Researcher: The target is a GyrI-like domain-containing protein from the Terrabacteria group: MEFGEANVEVKSIPEMYVAYLRHIGPYAGDTALFARLFGQLFSWAGPRGLLGPDTKVVSIYQDDPGITDEERLRVDAAITVPVGTPAEGEIGTRTVPAGTYAVGHFEILPHQYSEIWQTMMGQWLPESGYQCSDGPCLEVYLNKAGDDPESTHIVELCIPVKPL

The starting binder is a nanobody: DVQLVESGGGVVQPGGSLRLSCVASGYLFYAWRIGWYRQAPGKEREKVAHITIFLDITYADSAKGRFTISRDESKNTVYLQMNSLRPEDTAAYYCRAIIFISGEDYWGQGTLVTVSS

Predicted starting complex, target first:
């Protein structure tokens, strides 16, 4: 593991209203899938004036891959939108409830997503004094001002947690 | 058929102005970032400015205060307004779009800017 700079904080995340595209089936390591889903979502949102500096871009993992068969796994590519934004075609809208999350901040290359999830779930969580609670895991993609390290992704991984 | 097509380059005197256009076809206009890069003869290609679909803008130090990047939704175009041009700005200017998550990039063919004293 080469994530000596991971920083994990337990905090409350407020409710979010999102527009999303759902994929059902295998997704692990499928960068092209996520690029396609977000590309479609952005192409829908842009002309509608729904993209701005406060927009959060999130993957929402609805199911535990250790429990749910791979062909039934659900992941939502999502953006935050104003409450009341209507669903349209394949684009759904819904509320992601507020909750308590362990939030890890990572700066990674595109091939390292599984590694940072393993760090959070396999290394941090067992020693943290917390356990997973109900609810989806979140992968929040941060927009950063400043330099543009085109190969580096800045992400927050959010695991819903409760005390042991 | 996706592509980026630059235009607006030319020859200008120092202190002059040019506006570069990058017309993005298909889904490339909603790429995560669209930006301008330049390459002077004998030098490495360098970032000039970029704008995200969330309207976050970043300029290289050499461009701050003189160059302005913007988006025009009605024309699927990203502009680079270049003012107070200097001989050091002479370069081929390239438009680049970067796709979210994959990091896959697309480059235009470039447009030449010559600032001659």

Where do they meet?

Modeller: Across target helices, strands and loops. The nanobody's Y30 lies along the helical stretch from F42 to P47, while its I53 and F54 share target F42 and L51. Its CDR3 reaches target F34, F38, Y141 and H153, and its R96 forms a salt bridge with target E150. Numbering runs sequentially along each chain, without an antibody scheme. Every structure and effect on binding here is a computer prediction, not a measurement.

Researcher: What does Y30I do in CDR1?

Modeller: Predicted affinity is much lower. The tyrosine rests against target F42, S43, G46 and P47, but with isoleucine the nanobody cannot be placed reliably. A short, branched side chain may cover this helix poorly.

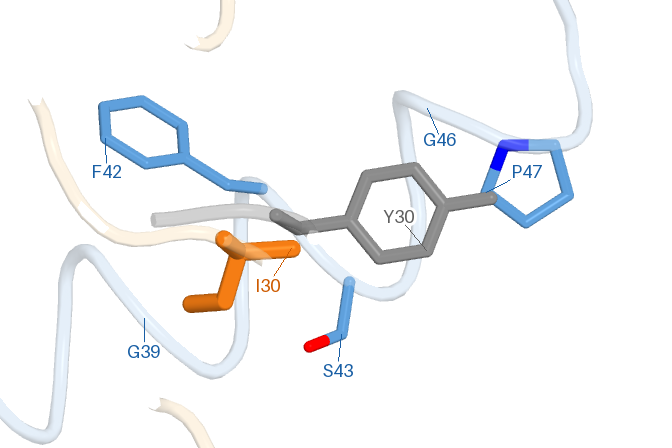
Y30I near target F42, S43, G46 and P47, with the old side chain gray, the new one orange and target residues blue. Dashes in these pictures mark polar contacts in a single prediction; the text counts only contacts that most of the models share.

Researcher: And I99T, in CDR3?

Modeller: That variant ranks lower. Isoleucine only grazes target A35, and threonine makes no consistent contact. So small a loss hardly explains the result.

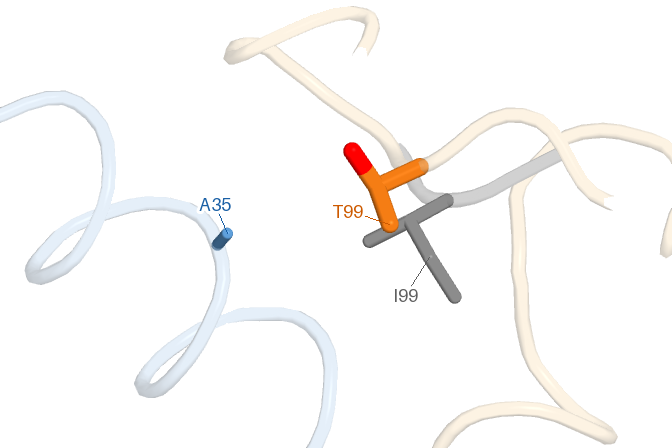
I99T beside target A35.

Researcher: What about F54W in CDR2?

Modeller: It lowers predicted affinity. Phenylalanine sits among target F42, L51, G52, T55 and V57. Tryptophan keeps T55 and V57, reaches N143 and hydrogen-bonds to the T55 backbone, but leaves F42, L51 and G52. The new bond apparently does not repay the lost hydrophobic packing.

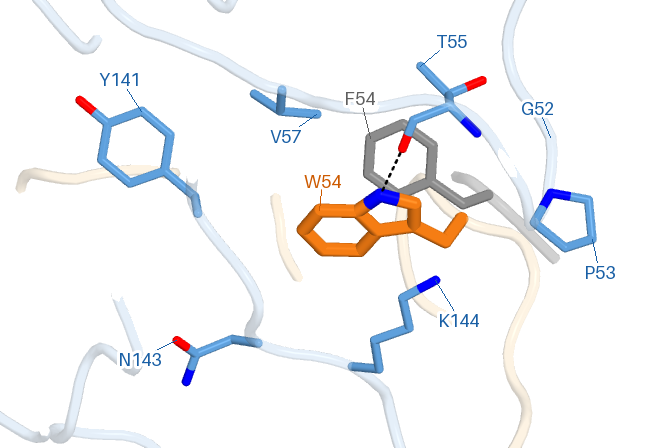
F54W with target T55, V57 and N143.

Researcher: How does I98T fare in CDR3?

Modeller: It ranks higher and becomes the working design. Isoleucine leans on target E150, whereas threonine has no lasting contact with the target. Removing a greasy group from beside a carboxylate may help, though no new interaction accounts for the gain.

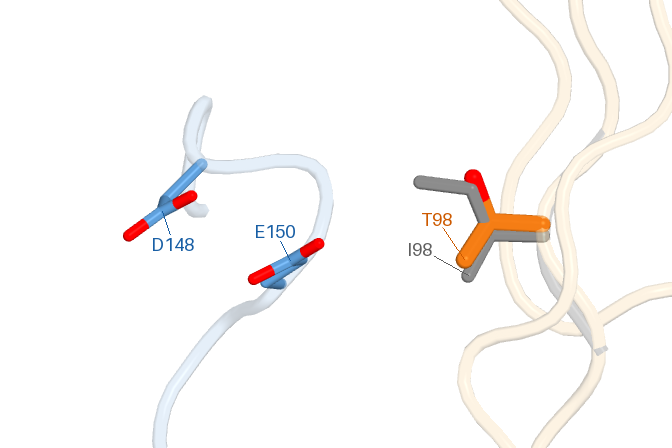
I98T near target D148 and E150.

Researcher: What happens with Y30R?

Modeller: Predicted affinity is far lower. Arginine touches the same target residues as tyrosine: F42, S43, G46 and P47. Contacts alone therefore miss the difference; a flexible, charged chain may be a poor substitute for a flat ring here.

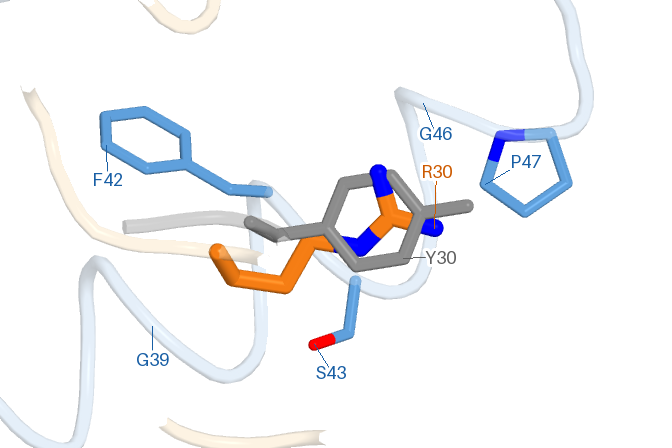
Y30R with target F42, S43, G46 and P47.

Researcher: And I101F, in CDR3?

Modeller: This variant ranks far higher and is the new working design. Isoleucine contacts target F34 and Y141, with a backbone hydrogen bond to H153. Phenylalanine retains these and adds packing against T31, Y113 and H153, so it seems to fill an aromatic pocket more completely. Binder W32 and F54 also gain contact with target K144, W32 through a hydrogen bond to its backbone.

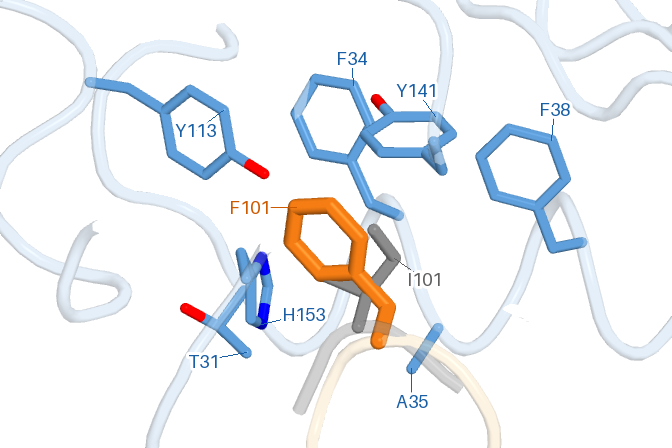
I101F among target T31, F34, Y113, Y141 and H153.

Researcher: What does Y30E give?

Modeller: Lower predicted affinity. Of tyrosine's partners on the target helix, glutamate keeps just S43, presumably because it offers little nonpolar surface. The hydrogen bond from binder W32 to target K144 also goes, as does a salt bridge from binder R33 to target E150.

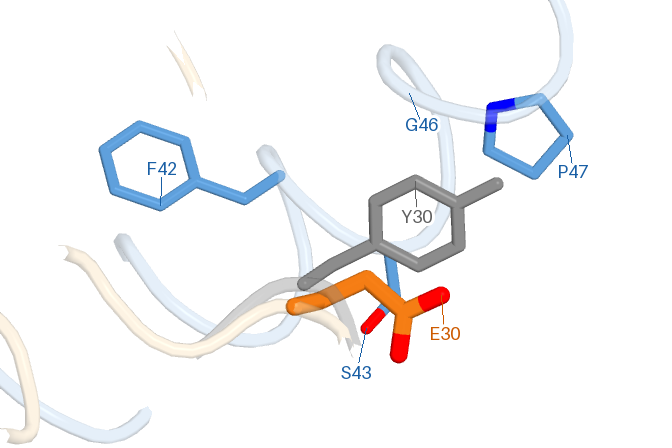
Y30E beside target F42, S43, G46 and P47.

Researcher: How about F101H?

Modeller: It ranks much lower. Histidine preserves most of phenylalanine's contacts, including the backbone bond to target H153, but loses T31, and binder W32 loses its bond to target K144. The pocket probably prefers a larger, less polar ring.

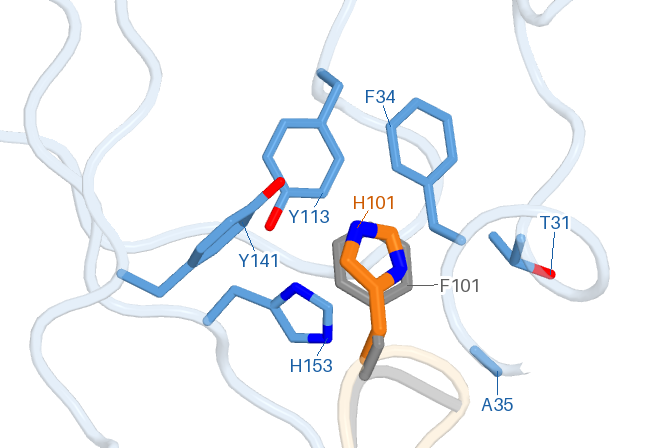
F101H among target T31, F34, Y113, Y141 and H153.

Researcher: What is the effect of R33L in CDR1?

Modeller: Predicted affinity is lower. Arginine hydrogen-bonds to the backbone of target G146, rests against P149 and pairs with E150. Leucine merely brushes A145 and G146, and binder R96 loses its own salt bridge to E150. This acidic loop appears to favor a positive partner that can donate hydrogen bonds.

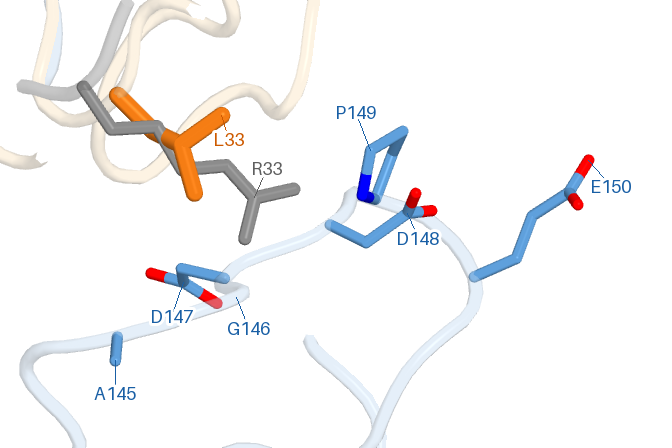
R33L by the target loop from A145 to E150.

Researcher: And F101V?

Modeller: The variant ranks far below the working design. Valine keeps target F34, Y113 and the backbone bond to H153, and picks up F38, but gives up phenylalanine's packing against T31, Y141 and H153. Like isoleucine, it is hydrophobic yet probably too small for the pocket.

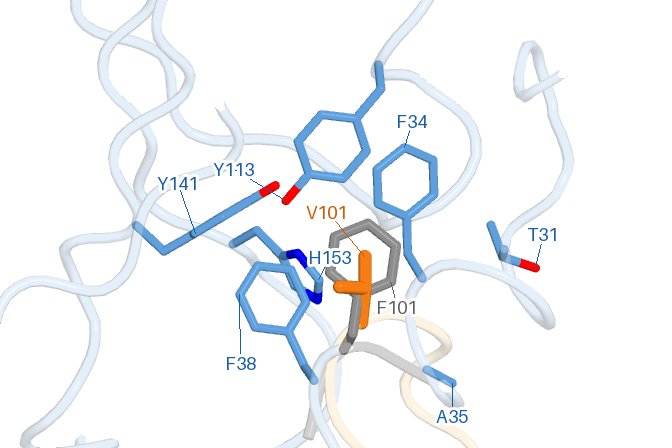
F101V with target F34, F38, Y113, Y141 and H153.

Researcher: What does Y30W do?

Modeller: Predicted affinity is higher, so it joins I98T and I101F in the working design. Tryptophan keeps tyrosine's contacts with target S43, G46 and P47, and trades F42 for L51. Its broad face plausibly suits the flat patch left by glycine's lack of a side chain.

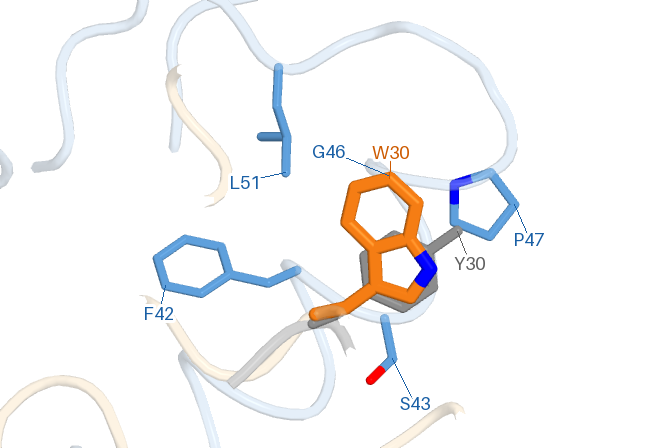
Y30W with target F42, S43, G46, P47 and L51.

Researcher: What about F101Y?

Modeller: It ranks about level, and the working design keeps phenylalanine. Both rings contact target T31, F34, A35, Y113, Y141 and H153, with the same backbone bond. The hydroxyl seems tolerated without adding anything. A salt bridge appears between framework K47 and target D147, with no evident benefit.

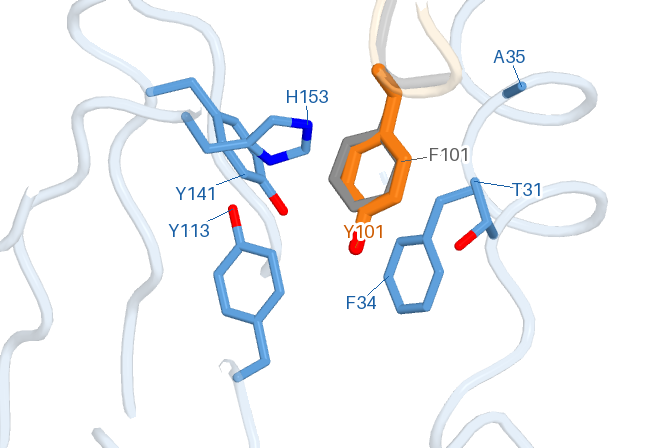
F101Y among target T31, F34, A35, Y113, Y141 and H153.

Researcher: And F101D?

Modeller: Much lower predicted affinity. Aspartate hydrogen-bonds to target N143 and still touches H153, but loses phenylalanine's other contacts and the backbone bond. A small, charged group is likely costly to bury among aromatic rings.

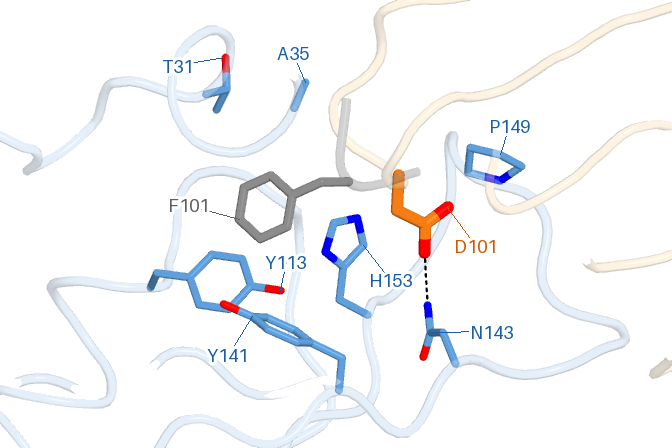
F101D near target Y113, Y141, N143 and H153.

Researcher: How does F100V fare, next door in CDR3?

Modeller: It ranks far lower. Phenylalanine nestles against target F38, F42, V57 and Y141, while valine only skims A35. Binder W32 takes up contact with F42 and V57, but apparently cannot replace the missing ring.

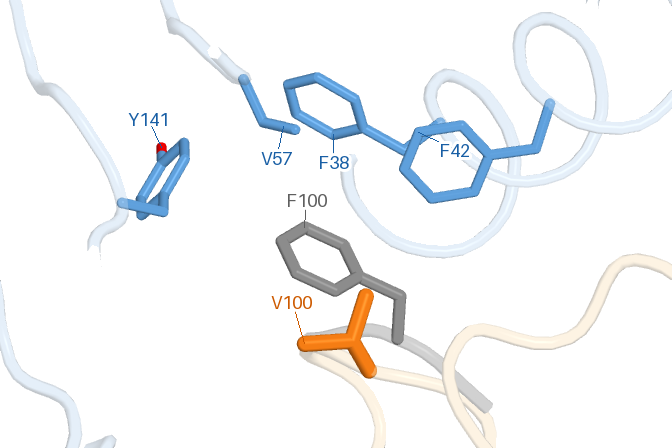
F100V with target F38, F42, V57 and Y141.

Researcher: What comes of F54N?

Modeller: Predicted affinity is far lower. Phenylalanine here contacts target F42, L51, T55, V57 and K144; asparagine makes only glancing contact with G52, P53 and T55. Together with the tryptophan result, this suggests a hydrophobic site well matched to phenylalanine's size.

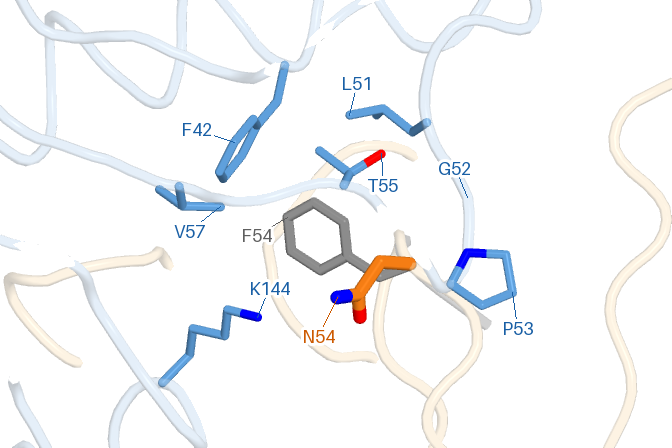
F54N near target F42, L51, T55, V57 and K144.

Researcher: And F100L?

Modeller: That substitution ranks much lower. Leucine holds on to target F38 and F42 but misses V57 and Y141, and binder W32 and R33 lose their contacts with the target at G146, by packing and hydrogen bond respectively. As with valine, hydrophobicity seems insufficient without a ring that spans from helix to strands.

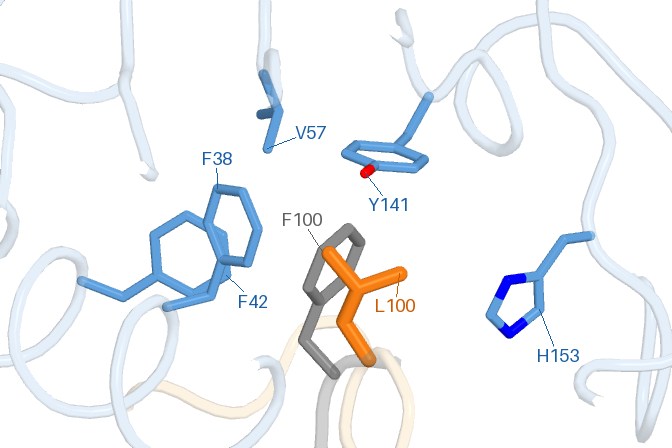
F100L with target F38, F42, V57 and Y141.

Researcher: What does S102R do in CDR3?

Modeller: Predicted affinity is much lower. Serine lightly touches target T31 and A35. Arginine contacts F34, Y113 and Y141, hydrogen-bonds to Y141 and forms a salt bridge with E139. However, the nanobody settles in a different position, and its F54 leaves target F42. Arginine may be competing for the pocket that binder F101 uses, disturbing the wider fit.

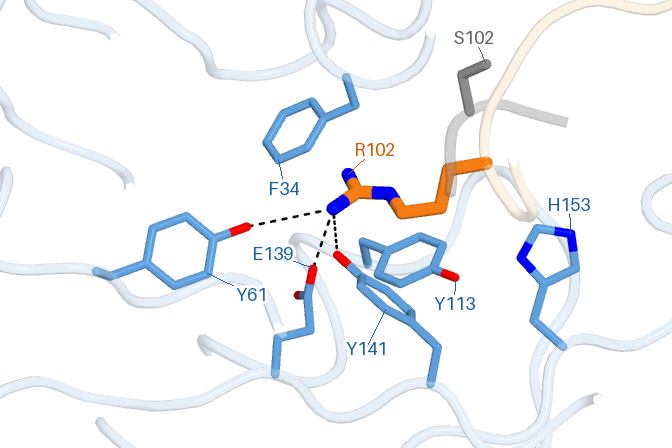
S102R near target F34, Y113, E139 and Y141, with the old binder laid onto the new pose.

Researcher: Which design is best overall?

Modeller: The one carrying Y30W, I98T and I101F, which ranks far above the start and has a confidently predicted interface: DVQLVESGGGVVQPGGSLRLSCVASGYLFWAWRIGWYRQAPGKEREKVAHITIFLDITYADSAKGRFTISRDESKNTVYLQMNSLRPEDTAAYYCRATIFFSGEDYWGQGTLVTVSS

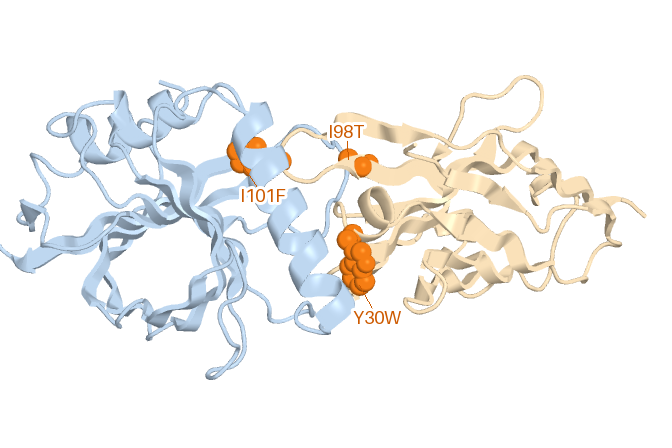
The final complex, with the target pale blue, the binder pale orange and side chains that differ from the start as orange spheres.

Researcher: What does this target want from a binder?

Modeller: The predictions favor aromatic side chains, each sized to its site. Binder position 101 wants phenylalanine or tyrosine among target F34, Y113, Y141 and H153. Position 100 wants phenylalanine bridging target F38 and F42 to V57 and Y141, and position 54 wants it against target F42, L51 and V57. Tryptophan does best at position 30, over target G46 and P47.

Beside the acidic target loop, the predictions favor keeping binder R33, which pairs with target E150 as R96 does. Threonine is preferred to isoleucine at binder position 98, and the reverse at 99. They disfavor replacing the key rings with aliphatic, charged or small polar groups, enlarging position 54 to tryptophan, or putting arginine at 102. A new hydrogen bond or salt bridge is not expected to help when it comes at the cost of that aromatic packing.